Designing a minibinder against a thioredoxin-dependent peroxiredoxin

A protein surface that mixes exposed hydrophobic side chains with charged ones poses a double problem. A binder must cover the nonpolar groups closely, yet offer a partner to any polar group that it takes out of water. The site considered here, on a thioredoxin-dependent peroxiredoxin from the Terrabacteria group, was of this kind.

Target sequence: MIKINELAPDFTLKNEFNEDVCLSSFRGQKVILYFYPKDFTSGCTVQAICFSKHNDEFNKLGYKVIGVSKDTVASHSRFILKQNLNFMLLSDPTRQVLETYGVVKEKTMYGKKVKGTRRTTFIINEEGLISDIFYDVDPKTSTKELLAYLSSNK

Starting binder, a helical protein of 81 residues: GELLREAYEKRLVKAFRELLALYREELRRRRARSGRNGFSAERIARLMAYMKYFFQRIKNKELLEQVEKEADELIDEIYAQ

Folding the sequences together gives this model.
Amino acid sequence: MIKINELAPDFTLKNEFNEDVCLSSFRGQKVILYFYPKDFTSGCTVQAICFSKHNDEFNKLGYKVIGVSKDTVASHSRFILKQNLNFMLLSDPTRQVLETYGVVKEKTMYGKKVKGTRRTTFIINEEGLISDIFYDVDPKTSTKELLAYLSSNK
Amino acid sequence: GELLREAYEKRLVKAFRELLALYREELRRRRARSGRNGFSAERIARLMAYMKYFFQRIKNKELLEQVEKEADELIDEIYAQ
């Protein structure tokens, strides 16, 4: 169970260039770590475009935006290219990191239980501690709301 | 006009395909040499930057769909084992 003021669980995942990225390598850097269900779906696309549109504003506040999903590195590369995204995507195809962060959910589709992803955003400070958690965010509005929140409080 | 824009975009598509051919040739050579699946992250980042350049400048929908599909194919080749 992930809690505020605890160290964000470390991990190493491949970015869109197939390079290993370790979360703890970002000590000294504030991070917006967001989890989303799946590349190319309408909600996930809207959210990613909004993060990309406001990425310079987050960077000015000292935040690096990082997205995580179960999609492959190849899928992330295509998603970035086709939507002209400008921030890092990390690939968790085994869902091990998603499970560790408590963002995997079961749902029923056509009578079968399948795993989905809770659309969740973690704010991680320069020491690697979680300062905020936003569960089940609205993909259309959450990025602008987050920017306003971080601008007024930080 | 329209004739100049069409000629320009056809030249862009040609240059894009030449870029992909160069990357495919290098990928084949690297695999033959060592069996490794082996562009560095820097090389992949550069390829993606070039692809974005072409995607932003090709406005004809049919041509854009073609180059996007061709880009997808190379991405799949790069990440194939």

All structures and binding outcomes described here came from computation, not experiment.

In the starting model, helix 2 of the binder laid I44, A45 and M48 against target F17, and gathered M48, M51, K52 and F55 around target L81. From helix 3, binder I75 and Y79 rested on the target helix near A74, while binder D72 and D76 formed salt bridges with target K82 and R78, respectively. A script chose the edits, applying each set to the current lead, meaning the best design up to that point. Below, residues belong to the binder unless marked as the target's.

1. According to the structural model, M51->F + E68->K greatly decreased binding to the target. M51 had rested against target L81, and E68 had just grazed target K82. The variant could not be placed reliably, so it offered no new contacts to inspect. A rigid ring may have crowded the interface, or the new lysine may have repelled target K82, but the two effects could not be separated.

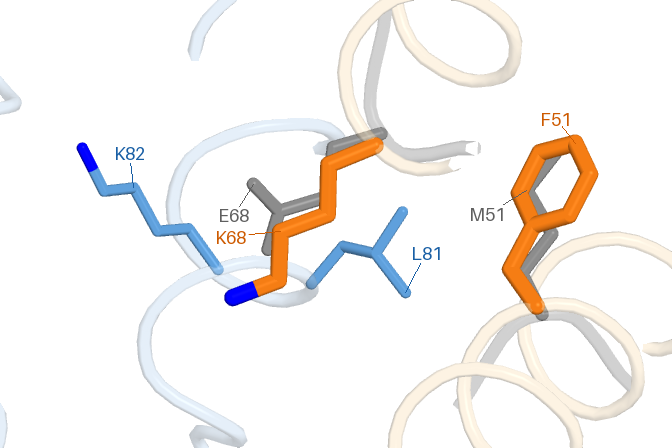
M51->F + E68->K beside target L81 and K82, with old side chains in gray, new ones in orange and target residues in blue. Dashes in these pictures mark polar contacts in a single prediction; only those that persist from model to model count as bonds in the text.

2. When I44->L + M48->I was made in this binder, predicted binding went down. Both original residues had touched target F17, and M48 had also reached target S77, I80 and L81. No dependable bound arrangement emerged for the variant. Since both edits preserved hydrophobic character, shape was the likelier cause: leucine branches at a different carbon from isoleucine, and isoleucine lacks the reach and flexibility of methionine.

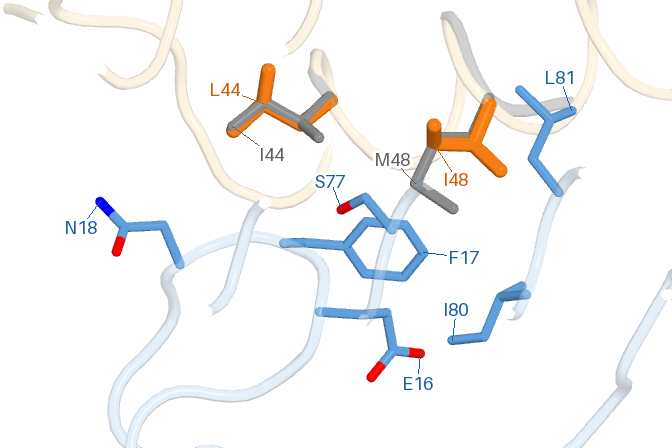
I44->L + M48->I with target F17, S77, I80 and L81.

3. With F55->P introduced, the computed verdict for binding was impairment. F55 had helped to cover target L81, and the variant's position on the target was uncertain. Proline removes the aromatic surface and also lacks the amide hydrogen that a helix uses for its backbone bonding, so either lost packing or a distorted helix 2 could have been responsible.

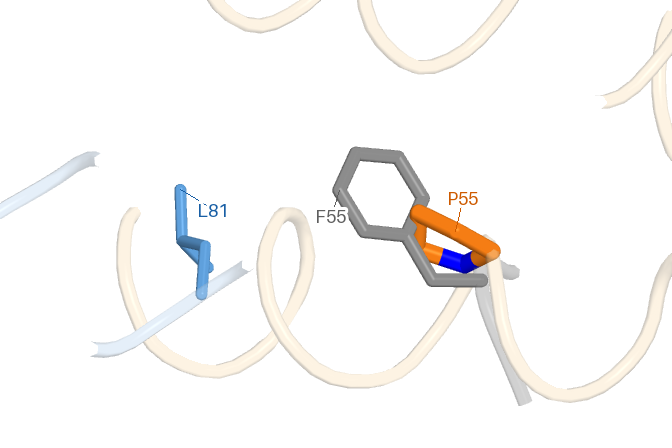
F55->P near target L81, with the variant superimposed on the earlier design's pose.

4. In the model, K52->R left binding essentially unaffected. Lysine had lain against target L81 and donated a hydrogen bond to the backbone of target L85. Arginine gave these up for a hydrogen bond to target N84, apparently an even exchange. The starting design remained the current lead.

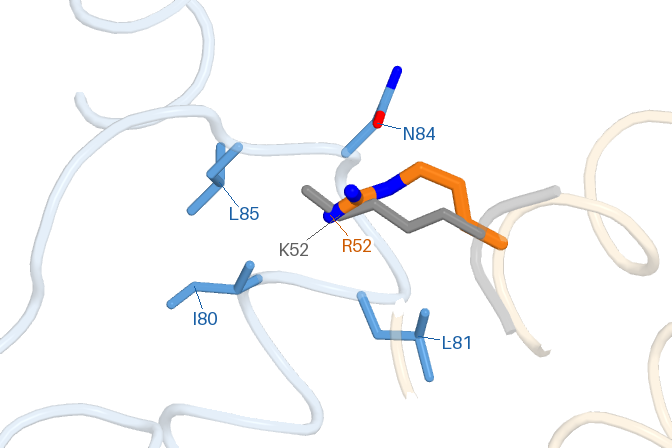
K52->R with target I80, L81, N84 and L85.

5. When A45->R was made, predicted binding went up sharply. Alanine had touched only target F17. Arginine kept that contact and added a salt bridge to target E19. The gain probably reflected the two parts of its side chain, a hydrocarbon stem that can lie against an aromatic ring and a charged tip that can reach a nearby carboxylate. This variant became the current lead.

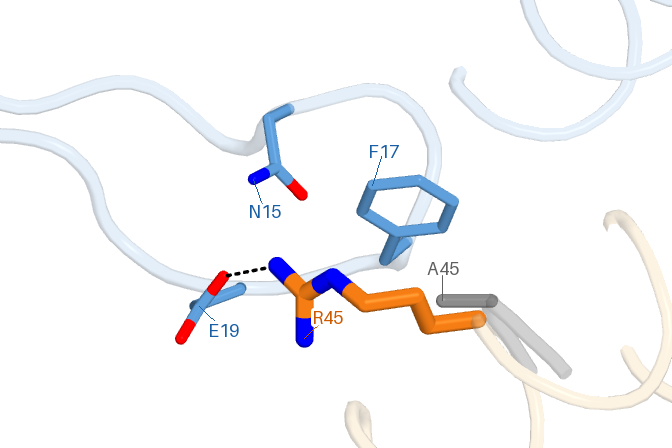
A45->R with target N15, F17 and E19.

6. For A41->R + F55->Y, the computed verdict was a severe impairment of binding. A41 had merely rested against target E19, whereas R41 formed a salt bridge to it and also touched target F17. Meanwhile R45 lost its own bridge and M48 lost contact with target F17, suggesting that the new arginine displaced existing interactions. K52 switched from target L85 to N84, and Y79 gained a hydrogen bond to the backbone of target E16. Y55 still covered target L81, although its hydroxyl may have been poorly accommodated. Neither edit could be blamed alone.

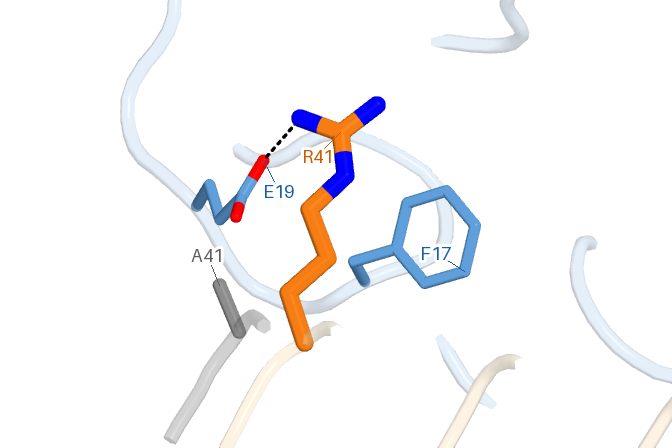
A41->R with target F17 and E19.

7. According to the structural model, M51->I + K52->R increased binding. Isoleucine preserved the contact with target L81. Arginine now kept lysine's hydrogen bond to the backbone of target L85 while adding one to target N84, and E68 gained a salt bridge with target K82. Because K52->R alone had been neutral in the starting design, the benefit may have come from isoleucine or from arginine in its altered surroundings. Both edits joined R45 in the current lead.

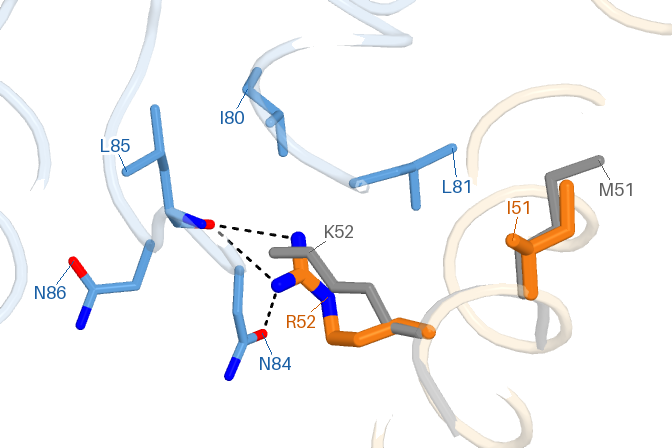
M51->I + K52->R with target I80, L81, N84, L85 and N86.

8. When I51->H was made, predicted binding fell steeply. Both side chains touched target L81, so the contacts alone did not explain the loss. One possibility was that the polar imidazole gave up water beside a leucine side chain that could offer no hydrogen bond in return.

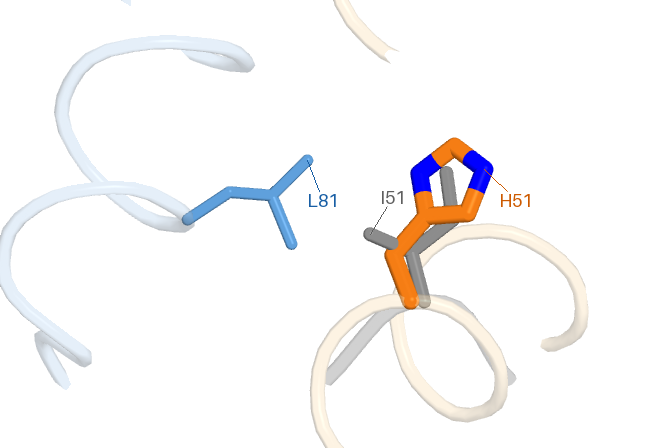
I51->H beside target L81.

9. With I44->Y introduced, the model's verdict was strongly impaired binding. Tyrosine retained isoleucine's contact with target F17 and reached target S77, forming a hydrogen bond there. However, I75 lost its contact with that serine, and the bridge between E68 and target K82 disappeared. The larger ring seemed to disturb the seating of helix 3 by more than a new hydrogen bond could repay.

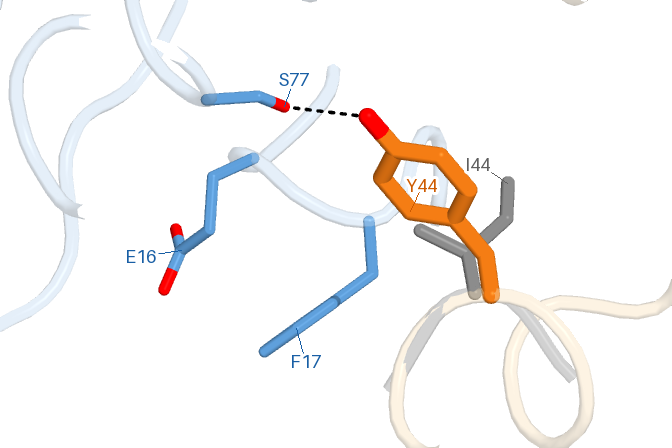
I44->Y with target E16, F17 and S77.

10. The model indicated that R45->I greatly decreased binding. Isoleucine still lay against target F17 but could not pair with target E19. Elsewhere, D72 replaced E68 as the partner of target K82, I75 left target S77, and Y79 bonded to the backbone of target E16. Together with variant 5, this suggested that arginine's charge and reach, more than nonpolar bulk, gave position 45 its value.

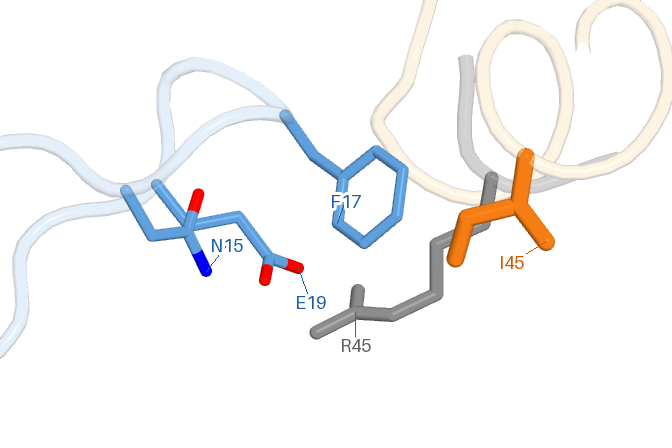
R45->I with target N15, F17 and E19.

11. When M48->H + E68->Q was made, predicted binding went up. Histidine lost methionine's contact with target I80 but stayed against target F17, S77 and L81, and it hydrogen-bonded to the serine. Glutamine gave up the salt bridge to target K82 and only brushed that residue. Unlike histidine at position 51, H48 had a polar partner, a plausible source of the gain, although neither edit was tested alone. Both were carried into the current lead.

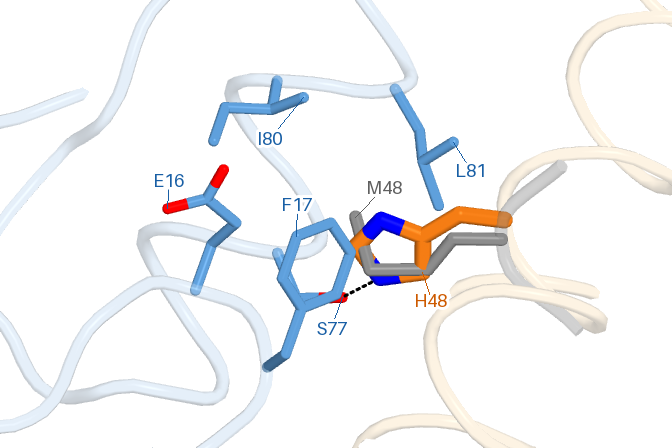
M48->H with target F17, S77, I80 and L81.

12. For R52->N + Y79->Q, the computed verdict was a large impairment of binding. R52 had bonded to target N84 and L85, while Y79 had covered target N18, V73 and A74. The variant yielded no trustworthy complex. Asparagine was probably too short to replace arginine, and glutamine lacked the broad face of a ring, so separate parts of the interface may have loosened together.

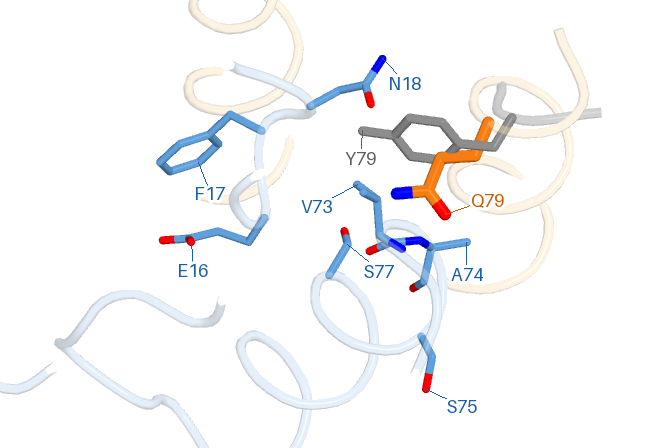
Y79->Q near target N18, V73 and A74, with the variant superimposed on the earlier design's pose.

13. According to the structural model, H48->M + I51->M decreased binding. Restoring the original methionines recovered the contact with target I80 and kept target L81 covered. It also removed the hydrogen bond to target S77, and R52 lost its hold on the backbone of target L85. The result supported H48 and I51 as a pair without showing how much each contributed.

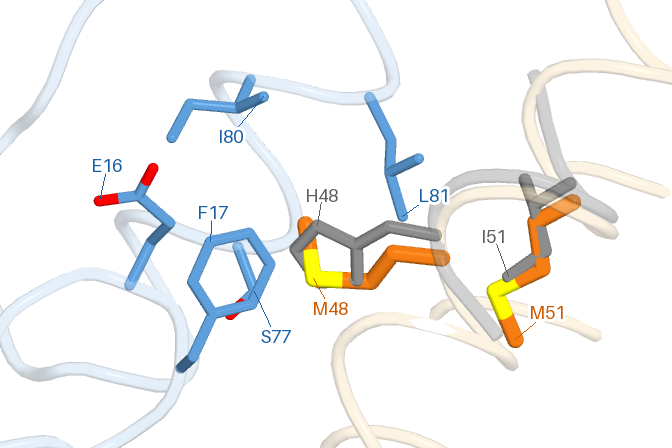
H48->M + I51->M with target F17, S77, I80 and L81.

14. When A41->R + Y79->F was made, predicted binding stayed about where it was. R41 again took the salt bridge with target E19 from R45. Phenylalanine kept tyrosine's packing and extended it to target F17 and S77, while H48 lost target F17, and R52 settled against target N84 but released the backbone of target L85. Gains and losses may have cancelled, and the tyrosine hydroxyl appeared dispensable in this setting. Neither edit was kept.

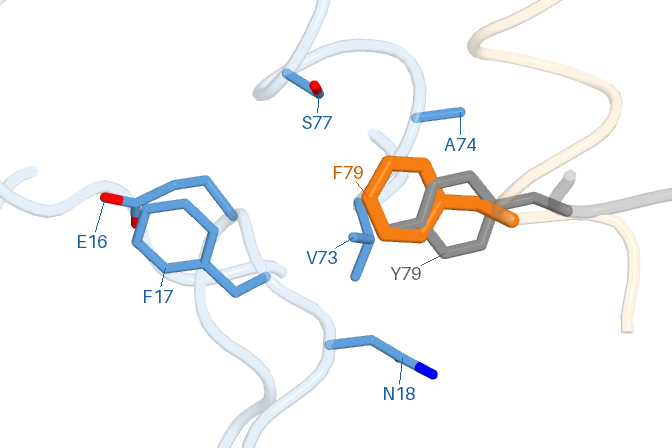
Y79->F with target F17, N18, V73, A74 and S77.

15. With R52->H + D76->E introduced, the predicted verdict for binding was severe impairment. Histidine kept the hydrogen bond to target N84 but not the one to the backbone of target L85. Glutamate preserved the salt bridge to target R78 and lay against that residue, which also gained a bridge from D72. Histidine's shorter reach was a possible cause, but variant 14 had lost the same backbone bond without a net penalty, and a cost from the longer glutamate could not be excluded.

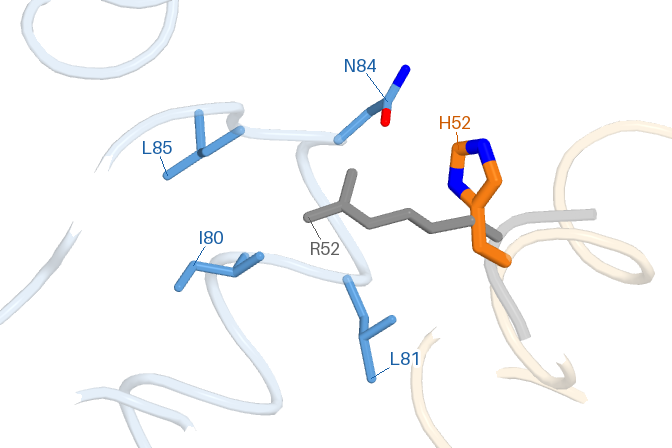
R52->H with target I80, L81, N84 and L85.

16. In the model, R45->Y + R52->S greatly decreased binding. The edits removed the arginines that had engaged target E19 on one side of the site and target N84 and L85 on the other, and no reliable placement was found. Tyrosine carries no positive charge and serine is very short, so both sets of polar contacts were probably lost.

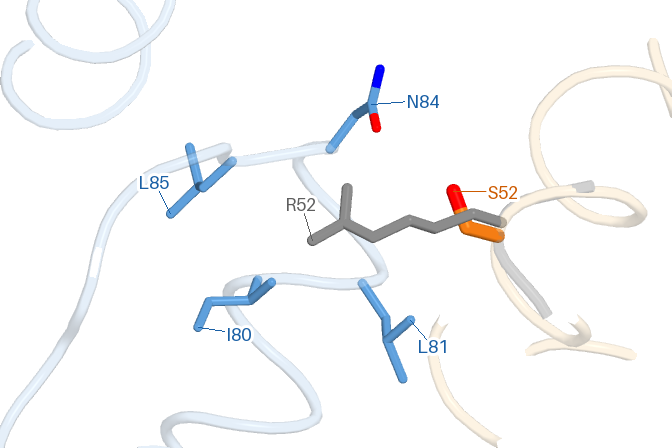
R52->S with target I80, L81, N84 and L85.

The best design overall was variant 11, which carried A45->R + M48->H + M51->I + K52->R + E68->Q. Its interface was modelled with confidence, and its predicted binding was far better than that of the starting design.

Final sequence: GELLREAYEKRLVKAFRELLALYREELRRRRARSGRNGFSAERIRRLHAYIRYFFQRIKNKELLEQVQKEADELIDEIYAQ

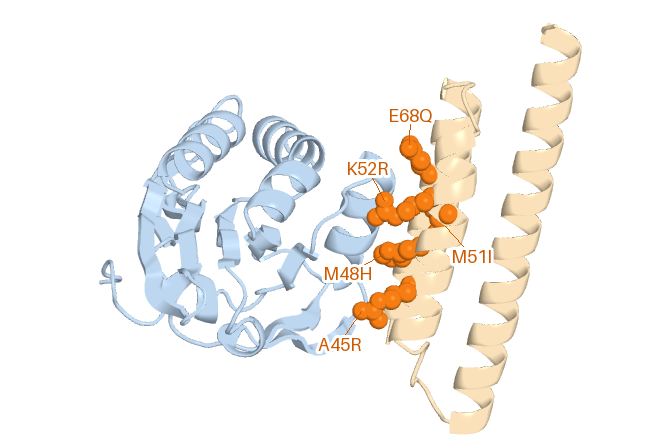
The whole final complex, with the target in pale blue, the binder in pale orange and side chains that differ from the start as orange spheres.

Taken together, the predictions favored a binder that covered target F17 and L81 closely and reached their polar neighbors. The clearest preference was arginine at position 45, lying against target F17 and pairing with target E19. Isoleucine at 44 and 51 and phenylalanine at 55 supplied nonpolar packing. Histidine at 48, bonded to target S77, and arginine at 52, bonded to target N84 and the backbone of target L85, were favored in combination with other edits. On helix 3, the best models kept an aromatic ring at 79 over target V73 and A74, with I75, D72 and D76 around target R78, although none of these positions was tested alone.

The predictions disfavored proline at 55, tyrosine at 44, histidine at 51 and uncharged residues at 45, as well as every combination that shortened residue 52. A second arginine competing for target E19 brought no gain in either variant that carried it. An added hydrogen bond or salt bridge was therefore no guarantee of better predicted binding, and had to be weighed against the contacts it displaced.